A histidine in a helix of bacterial peptide deformylase marks the site studied here. It helps hold the catalytic metal of this enzyme, which removes the formyl group from newly made proteins. The binder is a 63-residue minibinder that lays its third and fourth helices against the target and extends its C-terminal loop toward the histidine.

Target sequence: MLKIETGKDNEILRTVAPEVKTAELNEAIKLGKEMLKYIKNPKNGGVGLAAPQVGFSTRVIIVSLLKNREDDSFKTIIMINPEIIEHSENMLIDEEGCLSLPGQKGKVKRYESIKVNYIDEKKSKKTLVLSGLSARIVQHEIDHLNGILFIDYLT

Starting binder: FHHLPPLPRATVRAIYAGDIPRAKRLYARVERDPELMERLDDQMYKDEDLRVMVYLYVVGPEF

Predicted starting complex, target first:
Amino acid sequence: MLKIETGKDNEILRTVAPEVKTAELNEAIKLGKEMLKYIKNPKNGGVGLAAPQVGFSTRVIIVSLLKNREDDSFKTIIMINPEIIEHSENMLIDEEGCLSLPGQKGKVKRYESIKVNYIDEKKSKKTLVLSGLSARIVQHEIDHLNGILFIDYLT
Amino acid sequence: FHHLPPLPRATVRAIYAGDIPRAKRLYARVERDPELMERLDDQMYKDEDLRVMVYLYVVGPEF
Repeated sequence: MLKIETGKDNEILRTVAPEVKTAELNEAIKLGKEMLKYIKNPKNGGVGLAAPQVGFSTRVIIVSLLKNREDDSFKTIIMINPEIIEHSENMLIDEEGCLSLPGQKGKVKRYESIKVNYIDEKKSKKTLVLSGLSARIVQHEIDHLNGILFIDYLT
Repeated sequence: FHHLPPLPRATVRAIYAGDIPRAKRLYARVERDPELMERLDDQMYKDEDLRVMVYLYVVGPEF
């Protein structure tokens, strides 16, 4: 049903996705739920997904976030119109890969922590402060919405 | 996950123990056997923490 768009020069992956308007929220939520179902299927892989990667130029992402800092307990959520509103000065370098760039990996510098605004599947406005791996995943997926792939940072 | 065959079971145990080098070696062996891989997939479908840990630490970061 959903199919991954691939390639560094793929047009939809390089397009800045438009904001989801209030009138479009129901369609965006429906897409987000399909993307969530896709990523939760272990045969598909991944811990994050952006709508351009499944052929839709819209600002919807799926991210797996650390639910509990003391153990590796995760929650996978839908973010509509995610926007980083604050970030740390400190940055971390760590390895990334991407479903849209099979077989490619590289070390990418990202902000250690971020504050992100978004709309959830219940149409509620939310704010999260994220750090480390969770912050990295969100930054990676938001870049997809801006036509940016992780390889753009590698030189 | 105790009901899994020995190889997928050992893979899951290594992941939860944080022994990532061992988990990678075991996962590669599971992956070669479609029947064992299906059993591990079924477990990952039930256990979101396992699924996420596999795709962060064992297969490699797939964002």

All structures and binding effects described here come from computation, not from experiment. Each mutant is made from, and compared with, the best design so far, called the template. Edited residues belong to the binder, and the residues they touch belong to the target.

## Mutant 1: E62M and F63L

In the terminal loop, E62 forms a backbone hydrogen bond with target V47, while F63 bonds to G97 and lies against V47, E96, L133, R136, I137 and the histidine, H140. Applied together, E62M and F63L favor predicted binding, and the mutant becomes the template. M62 keeps the backbone bond and adds contact with target C98 and L99. L63 touches less of the target but gains a backbone bond to G48. The added nonpolar contact may help, though this mutant cannot separate the edits.

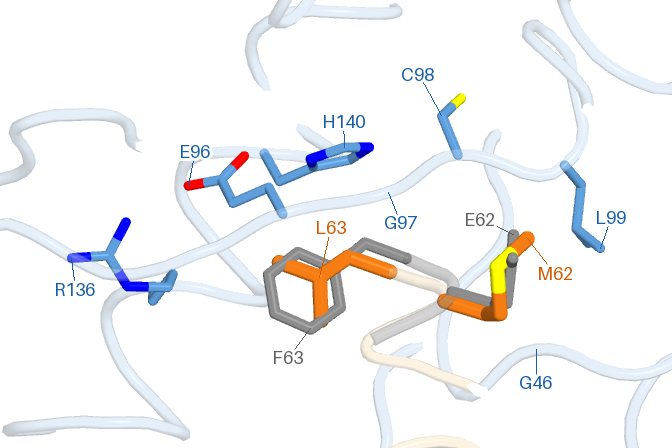
E62M and F63L near target C98, L99 and H140, with old side chains gray, new ones orange and target residues blue. Only one of the repeated predictions is pictured each time, with dashes for its possible hydrogen bonds; some don't hold up in repeat predictions, and the text doesn't count them.

## Mutant 2: M44Q

M44, in helix 3, rests against target P42. For predicted binding, M44Q is very harmful. Glutamine still reaches P42, while binder E48 loses its links to target K40 and the T76 backbone. A polar amide is probably a poorer cover than methionine for the nonpolar proline ring.

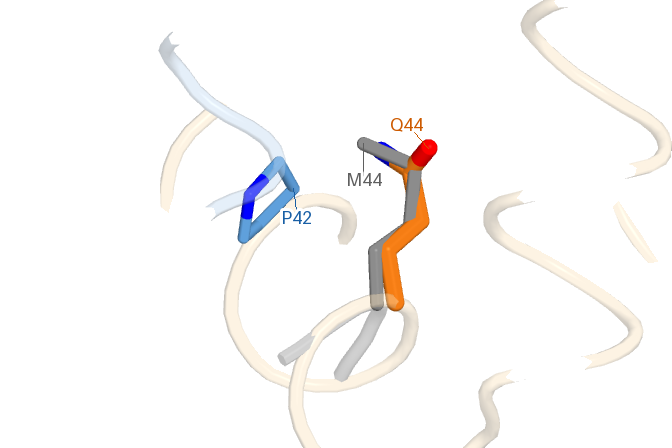
M44Q beside target P42.

## Mutant 3: D49I

D49, in helix 4, touches target S73 and hydrogen-bonds to the F74 backbone. If the binder undergoes D49I, the complex is expected to form far less readily. Isoleucine touches both residues but cannot make the bond, and binder V52 and L56 lose contacts too. The aspartate may hold the helix in position.

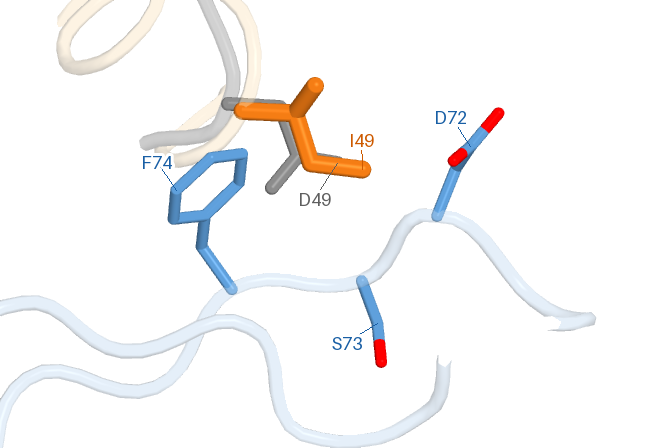
D49I beside target S73 and F74.

## Mutant 4: L56F and Y57K

In helix 4, L56 meets target V47, F74 and L133, and Y57 grazes the latter pair. L56F with Y57K is expected to weaken the complex greatly. F56 trades F74 for I137, K57 finds no lasting partner, and binder L63 loses its bond to target G48. Either added bulk or a charge beside this hydrophobic patch could be responsible.

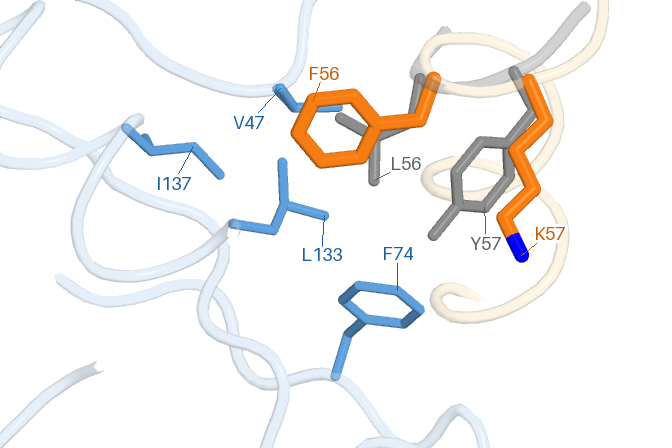
L56F and Y57K near target V47, F74, L133 and I137.

## Mutant 5: D41S

D41, in helix 3, only brushes target P42 and K43 in this template. D41S makes the binder bind no differently in the model, and the template stays. Serine retains a faint contact with P42, so little seems to be lost at this edge of the interface.

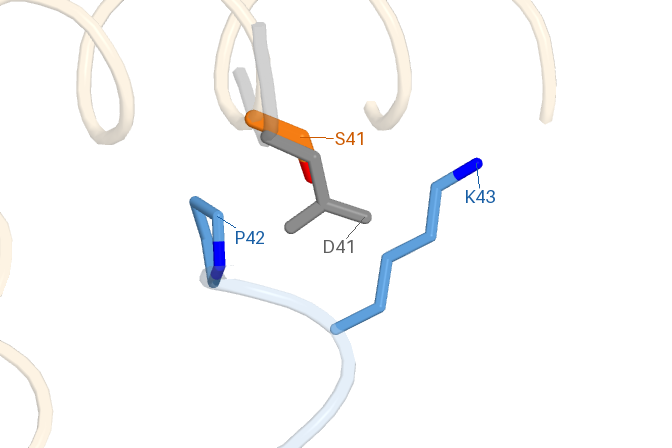
D41S near target P42 and K43.

## Mutant 6: Y55F

Y55, in helix 4, covers target G45 and G46 and hydrogen-bonds to the P42 backbone. Applied to the template, Y55F favors computed binding and is carried forward. Phenylalanine gives up the bond and lies against P42 as well as both glycines. Burying a hydroxyl costs its interactions with water, which the bond may not have repaid.

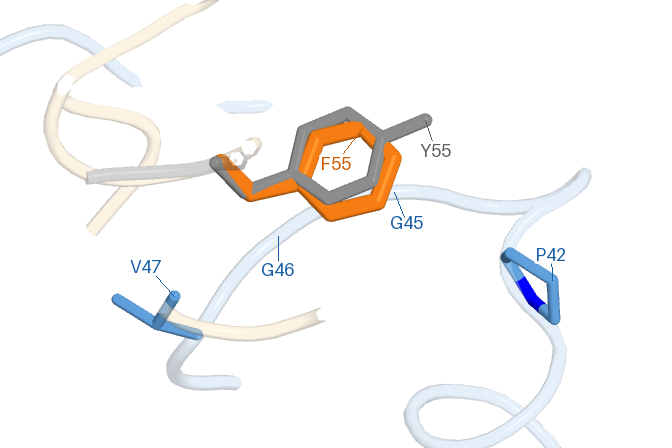
Y55F against target P42, G45 and G46.

## Mutant 7: L63F

L63 touches target E96, R136 and H140, with backbone bonds to G48 and G97. For predicted binding, restoring phenylalanine with L63F is inconsequential, and leucine stays. The ring regains V47, L133 and I137 but loses the G48 bond, perhaps an even exchange. This suggests that E62M supplied the first mutant's gain.

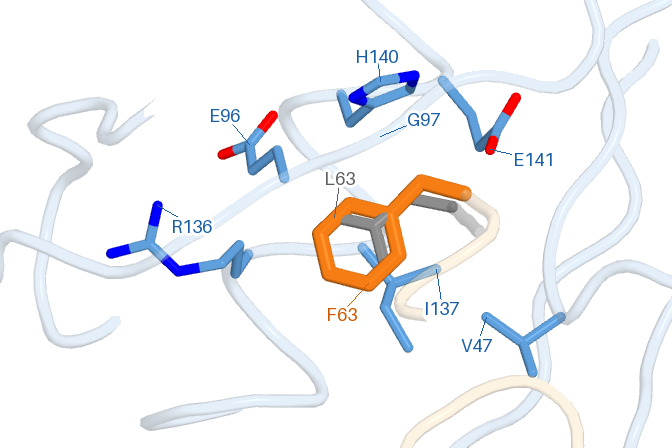
L63F among target V47, R136, I137 and H140.

## Mutant 8: F55L

F55 lies over target P42, G45 and G46. With F55L, the complex is predicted to form much less readily. Leucine keeps the glycines but exchanges P42 for V47. A flat ring probably fits the proline and the exposed glycine backbone better than a branched chain does.

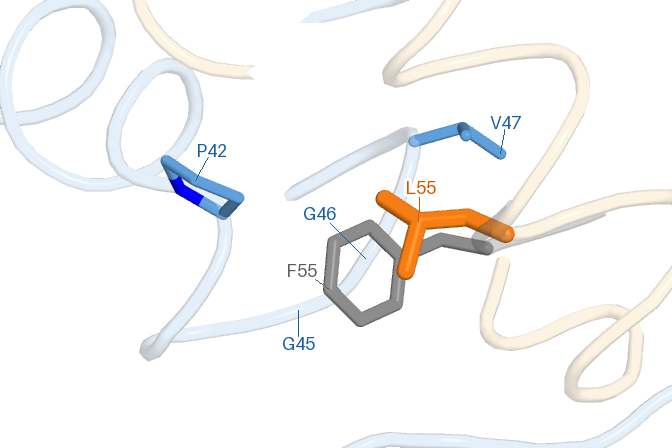
F55L near target P42, G45, G46 and V47.

## Mutant 9: Y57I

Y57 makes only glancing contact with target D72, F74 and L133. Y57I is expected to weaken the complex. Isoleucine has no consistent target partner, and binder M53 leaves target D72. The tyrosine may support nearby side chains, although its own contacts hardly explain the result.

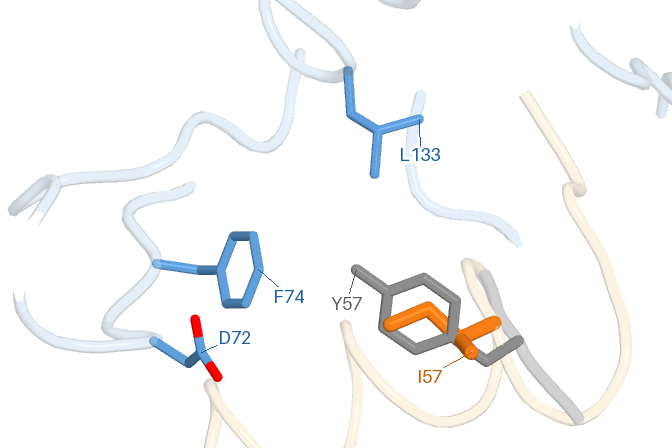
Y57I near target D72, F74 and L133.

## Mutant 10: P61V

P61, in the terminal loop, rests on target E95 and E96 and forms a backbone bond with G97. P61V makes the binder bind worse in the model. Valine keeps these contacts, but binder G60 and L63 lose their bonds to target K105 and G48, respectively. Proline's rigidity plausibly holds the loop in shape.

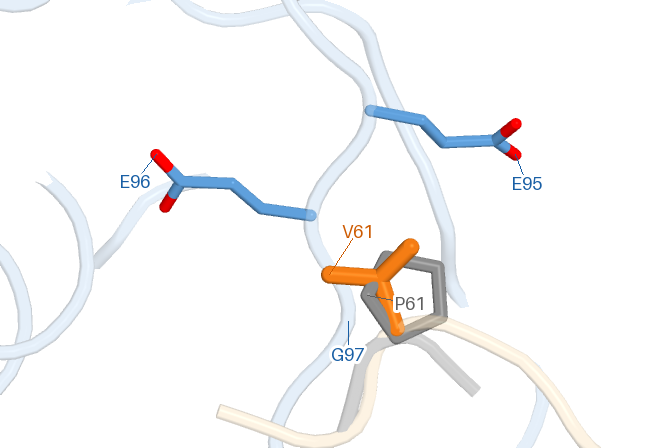
P61V beside target E95, E96 and G97.

## Mutant 11: L56A

L56 sits against target V47, F74 and L133. Applied to the template, L56A is computed to be binding-neutral and is not kept. Alanine scarcely reaches V47 and L133, but binder Y57 settles onto target L133, which may compensate.

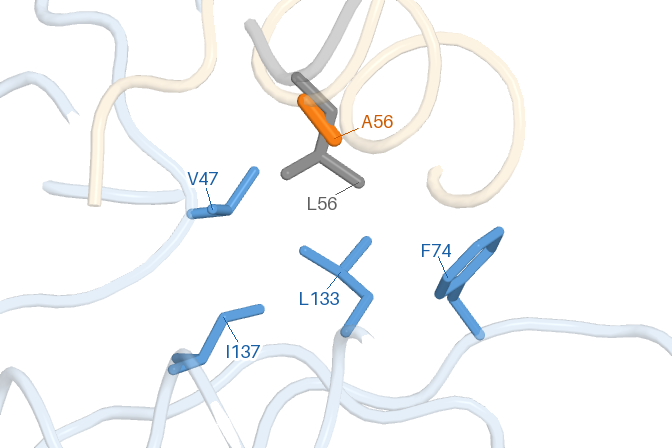
L56A near target V47, F74 and L133.

## Mutant 12: L56I

L56I replaces the same leucine, on the same hydrophobic patch, with its isomer. The predicted effect on binding is negligible, so leucine remains. Isoleucine holds target V47 and L133 and releases F74. The position seems tolerant of small and medium aliphatic residues.

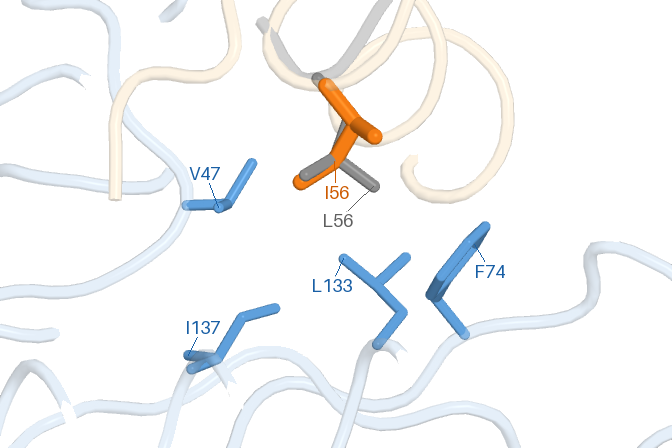
L56I near target V47, F74 and L133.

## Mutant 13: R51Y

R51, in helix 4, touches target K40 and hydrogen-bonds to T76 and the backbones of I39 and G46. If the binder undergoes R51Y, the complex is expected to form far less readily. Tyrosine keeps the backbone bonds and adds contact with P42 and G45, but loses T76, while binder M53 leaves target D72. Arginine's flexible, charged side chain may suit the backbone carbonyls better than a stiff phenol.

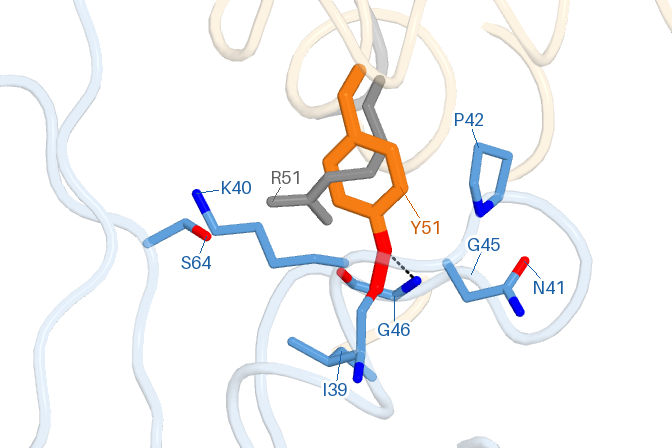
R51Y among target I39, K40, P42 and G46.

## Mutant 14: E48I and L63I

E48, in helix 4, forms a salt bridge with target K40 and hydrogen-bonds to T76, while L63 lies by H140, bonded to G48 and G97. E48I with L63I is expected to weaken the complex severely. I48 only skims F74 and T76, and I63 gains V47 and I137 but loses the G48 bond. The lost polar contacts are a plausible cause, but neither edit is isolated.

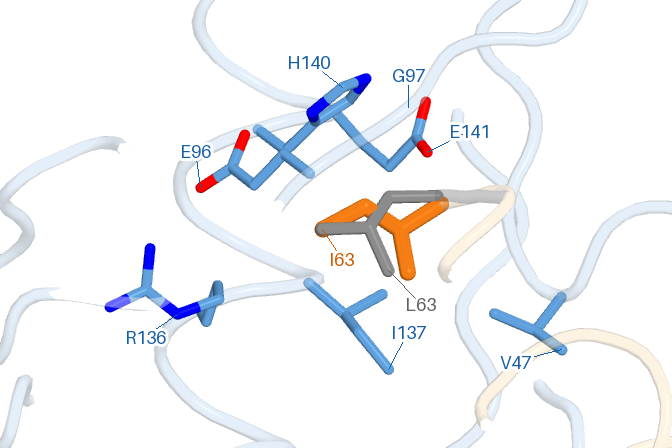
L63I among target V47, R136, I137 and H140.

## Mutant 15: D41M and F55M

In this template, D41 touches target P42 and forms a salt bridge with K43, and F55 covers P42, G45 and G46. D41M and F55M together worsen modelled binding. M41 touches the same residues without the charge pairing, and M55 exchanges G46 for V47. Losing the ring would fit the F55L result, though the salt bridge may also count.

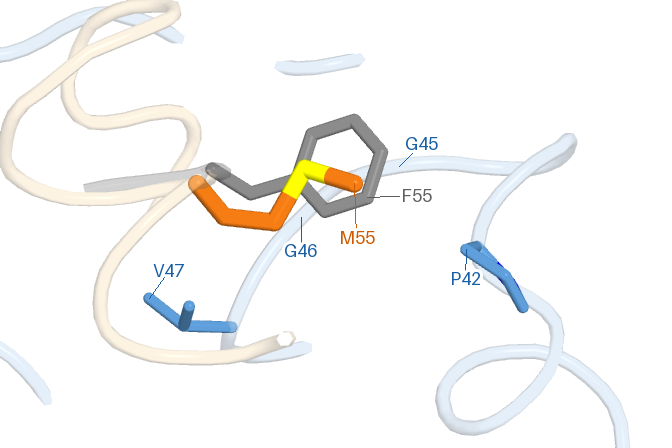
F55M near target P42, G45, G46 and V47.

## Mutant 16: E48Q

E48 pairs with the charge of target K40 and bonds to the side chain and backbone of T76. Applied to the template, E48Q favors predicted binding and is carried forward. Glutamine abandons those links, instead lying along K40 and hydrogen-bonding to its backbone. Unlike a carboxylate, an amide can donate a bond to a carbonyl, which may be worth more than an exposed salt bridge.

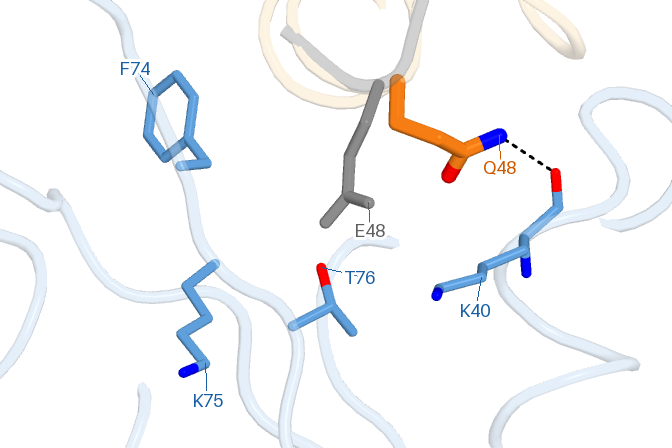
E48Q near target K40 and T76.

## Mutant 17: D49E and L63A

D49 touches target S73 and bonds to the F74 backbone, and L63 rests against E96, R136 and H140. For predicted binding, D49E with L63A is very harmful. E49 touches F74 without the bond. A63 keeps H140 and gains backbone bonds to target Q53 and L99, but leaves E96 and R136. Glutamate may be too long, or alanine too small, and the pairing leaves this undecided.

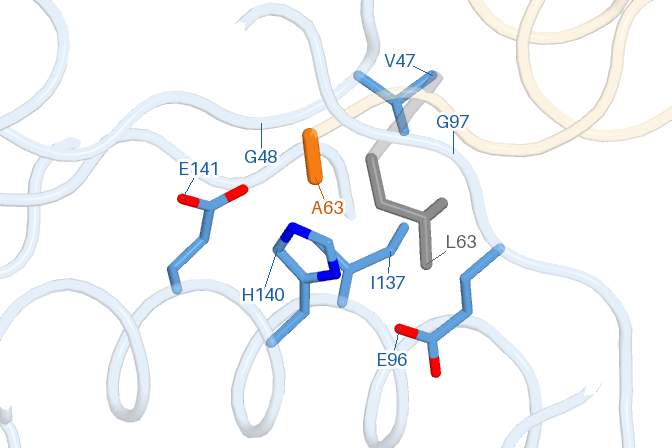
L63A near target G48, G97 and H140.

## Mutant 18: P61H

P61 lies along target E95 and E96, bonded to G97. With P61H, the complex is expected to form less readily. Histidine preserves these contacts and even adds a bond to the E95 backbone. As with valine, the likely cost is a more flexible loop.

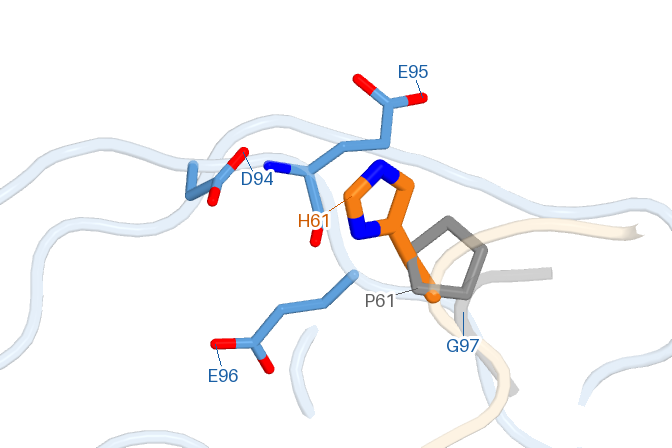
P61H beside target E95, E96 and G97.

## What the target wants

The best design is mutant 16, carrying E48Q, Y55F, E62M and F63L. Its interface is modelled with confidence, and its predicted binding is far better than that of the starting binder.

Final binder: FHHLPPLPRATVRAIYAGDIPRAKRLYARVERDPELMERLDDQMYKDQDLRVMVFLYVVGPML

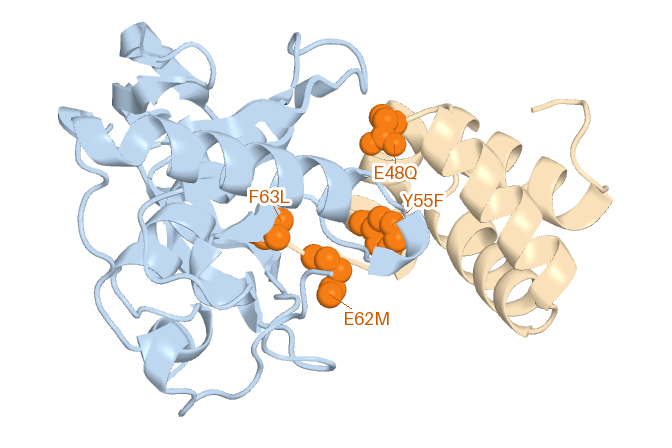
The final complex, with the target pale blue, the binder pale orange and the changed side chains as orange spheres.

The predictions favor nonpolar cover for target P42 and the nearby glycines, supplied by methionine at binder position 44 and phenylalanine at 55. They favor specific polar partners for the target's backbone: glutamine at 48 for K40, aspartate at 49 for F74, and arginine at 51 for I39 and G46. In the binder's loop, they favor proline at 61, methionine at 62 toward target L99, and leucine or phenylalanine at 63 against H140.

Binder position 41 tolerates serine and 56 tolerates alanine or isoleucine, while Y57 is better kept. The predictions argue against glutamine at 44, isoleucine at 49, tyrosine at 51, and losing the ring at 55 or the proline at 61, even when the replacement keeps or adds contacts.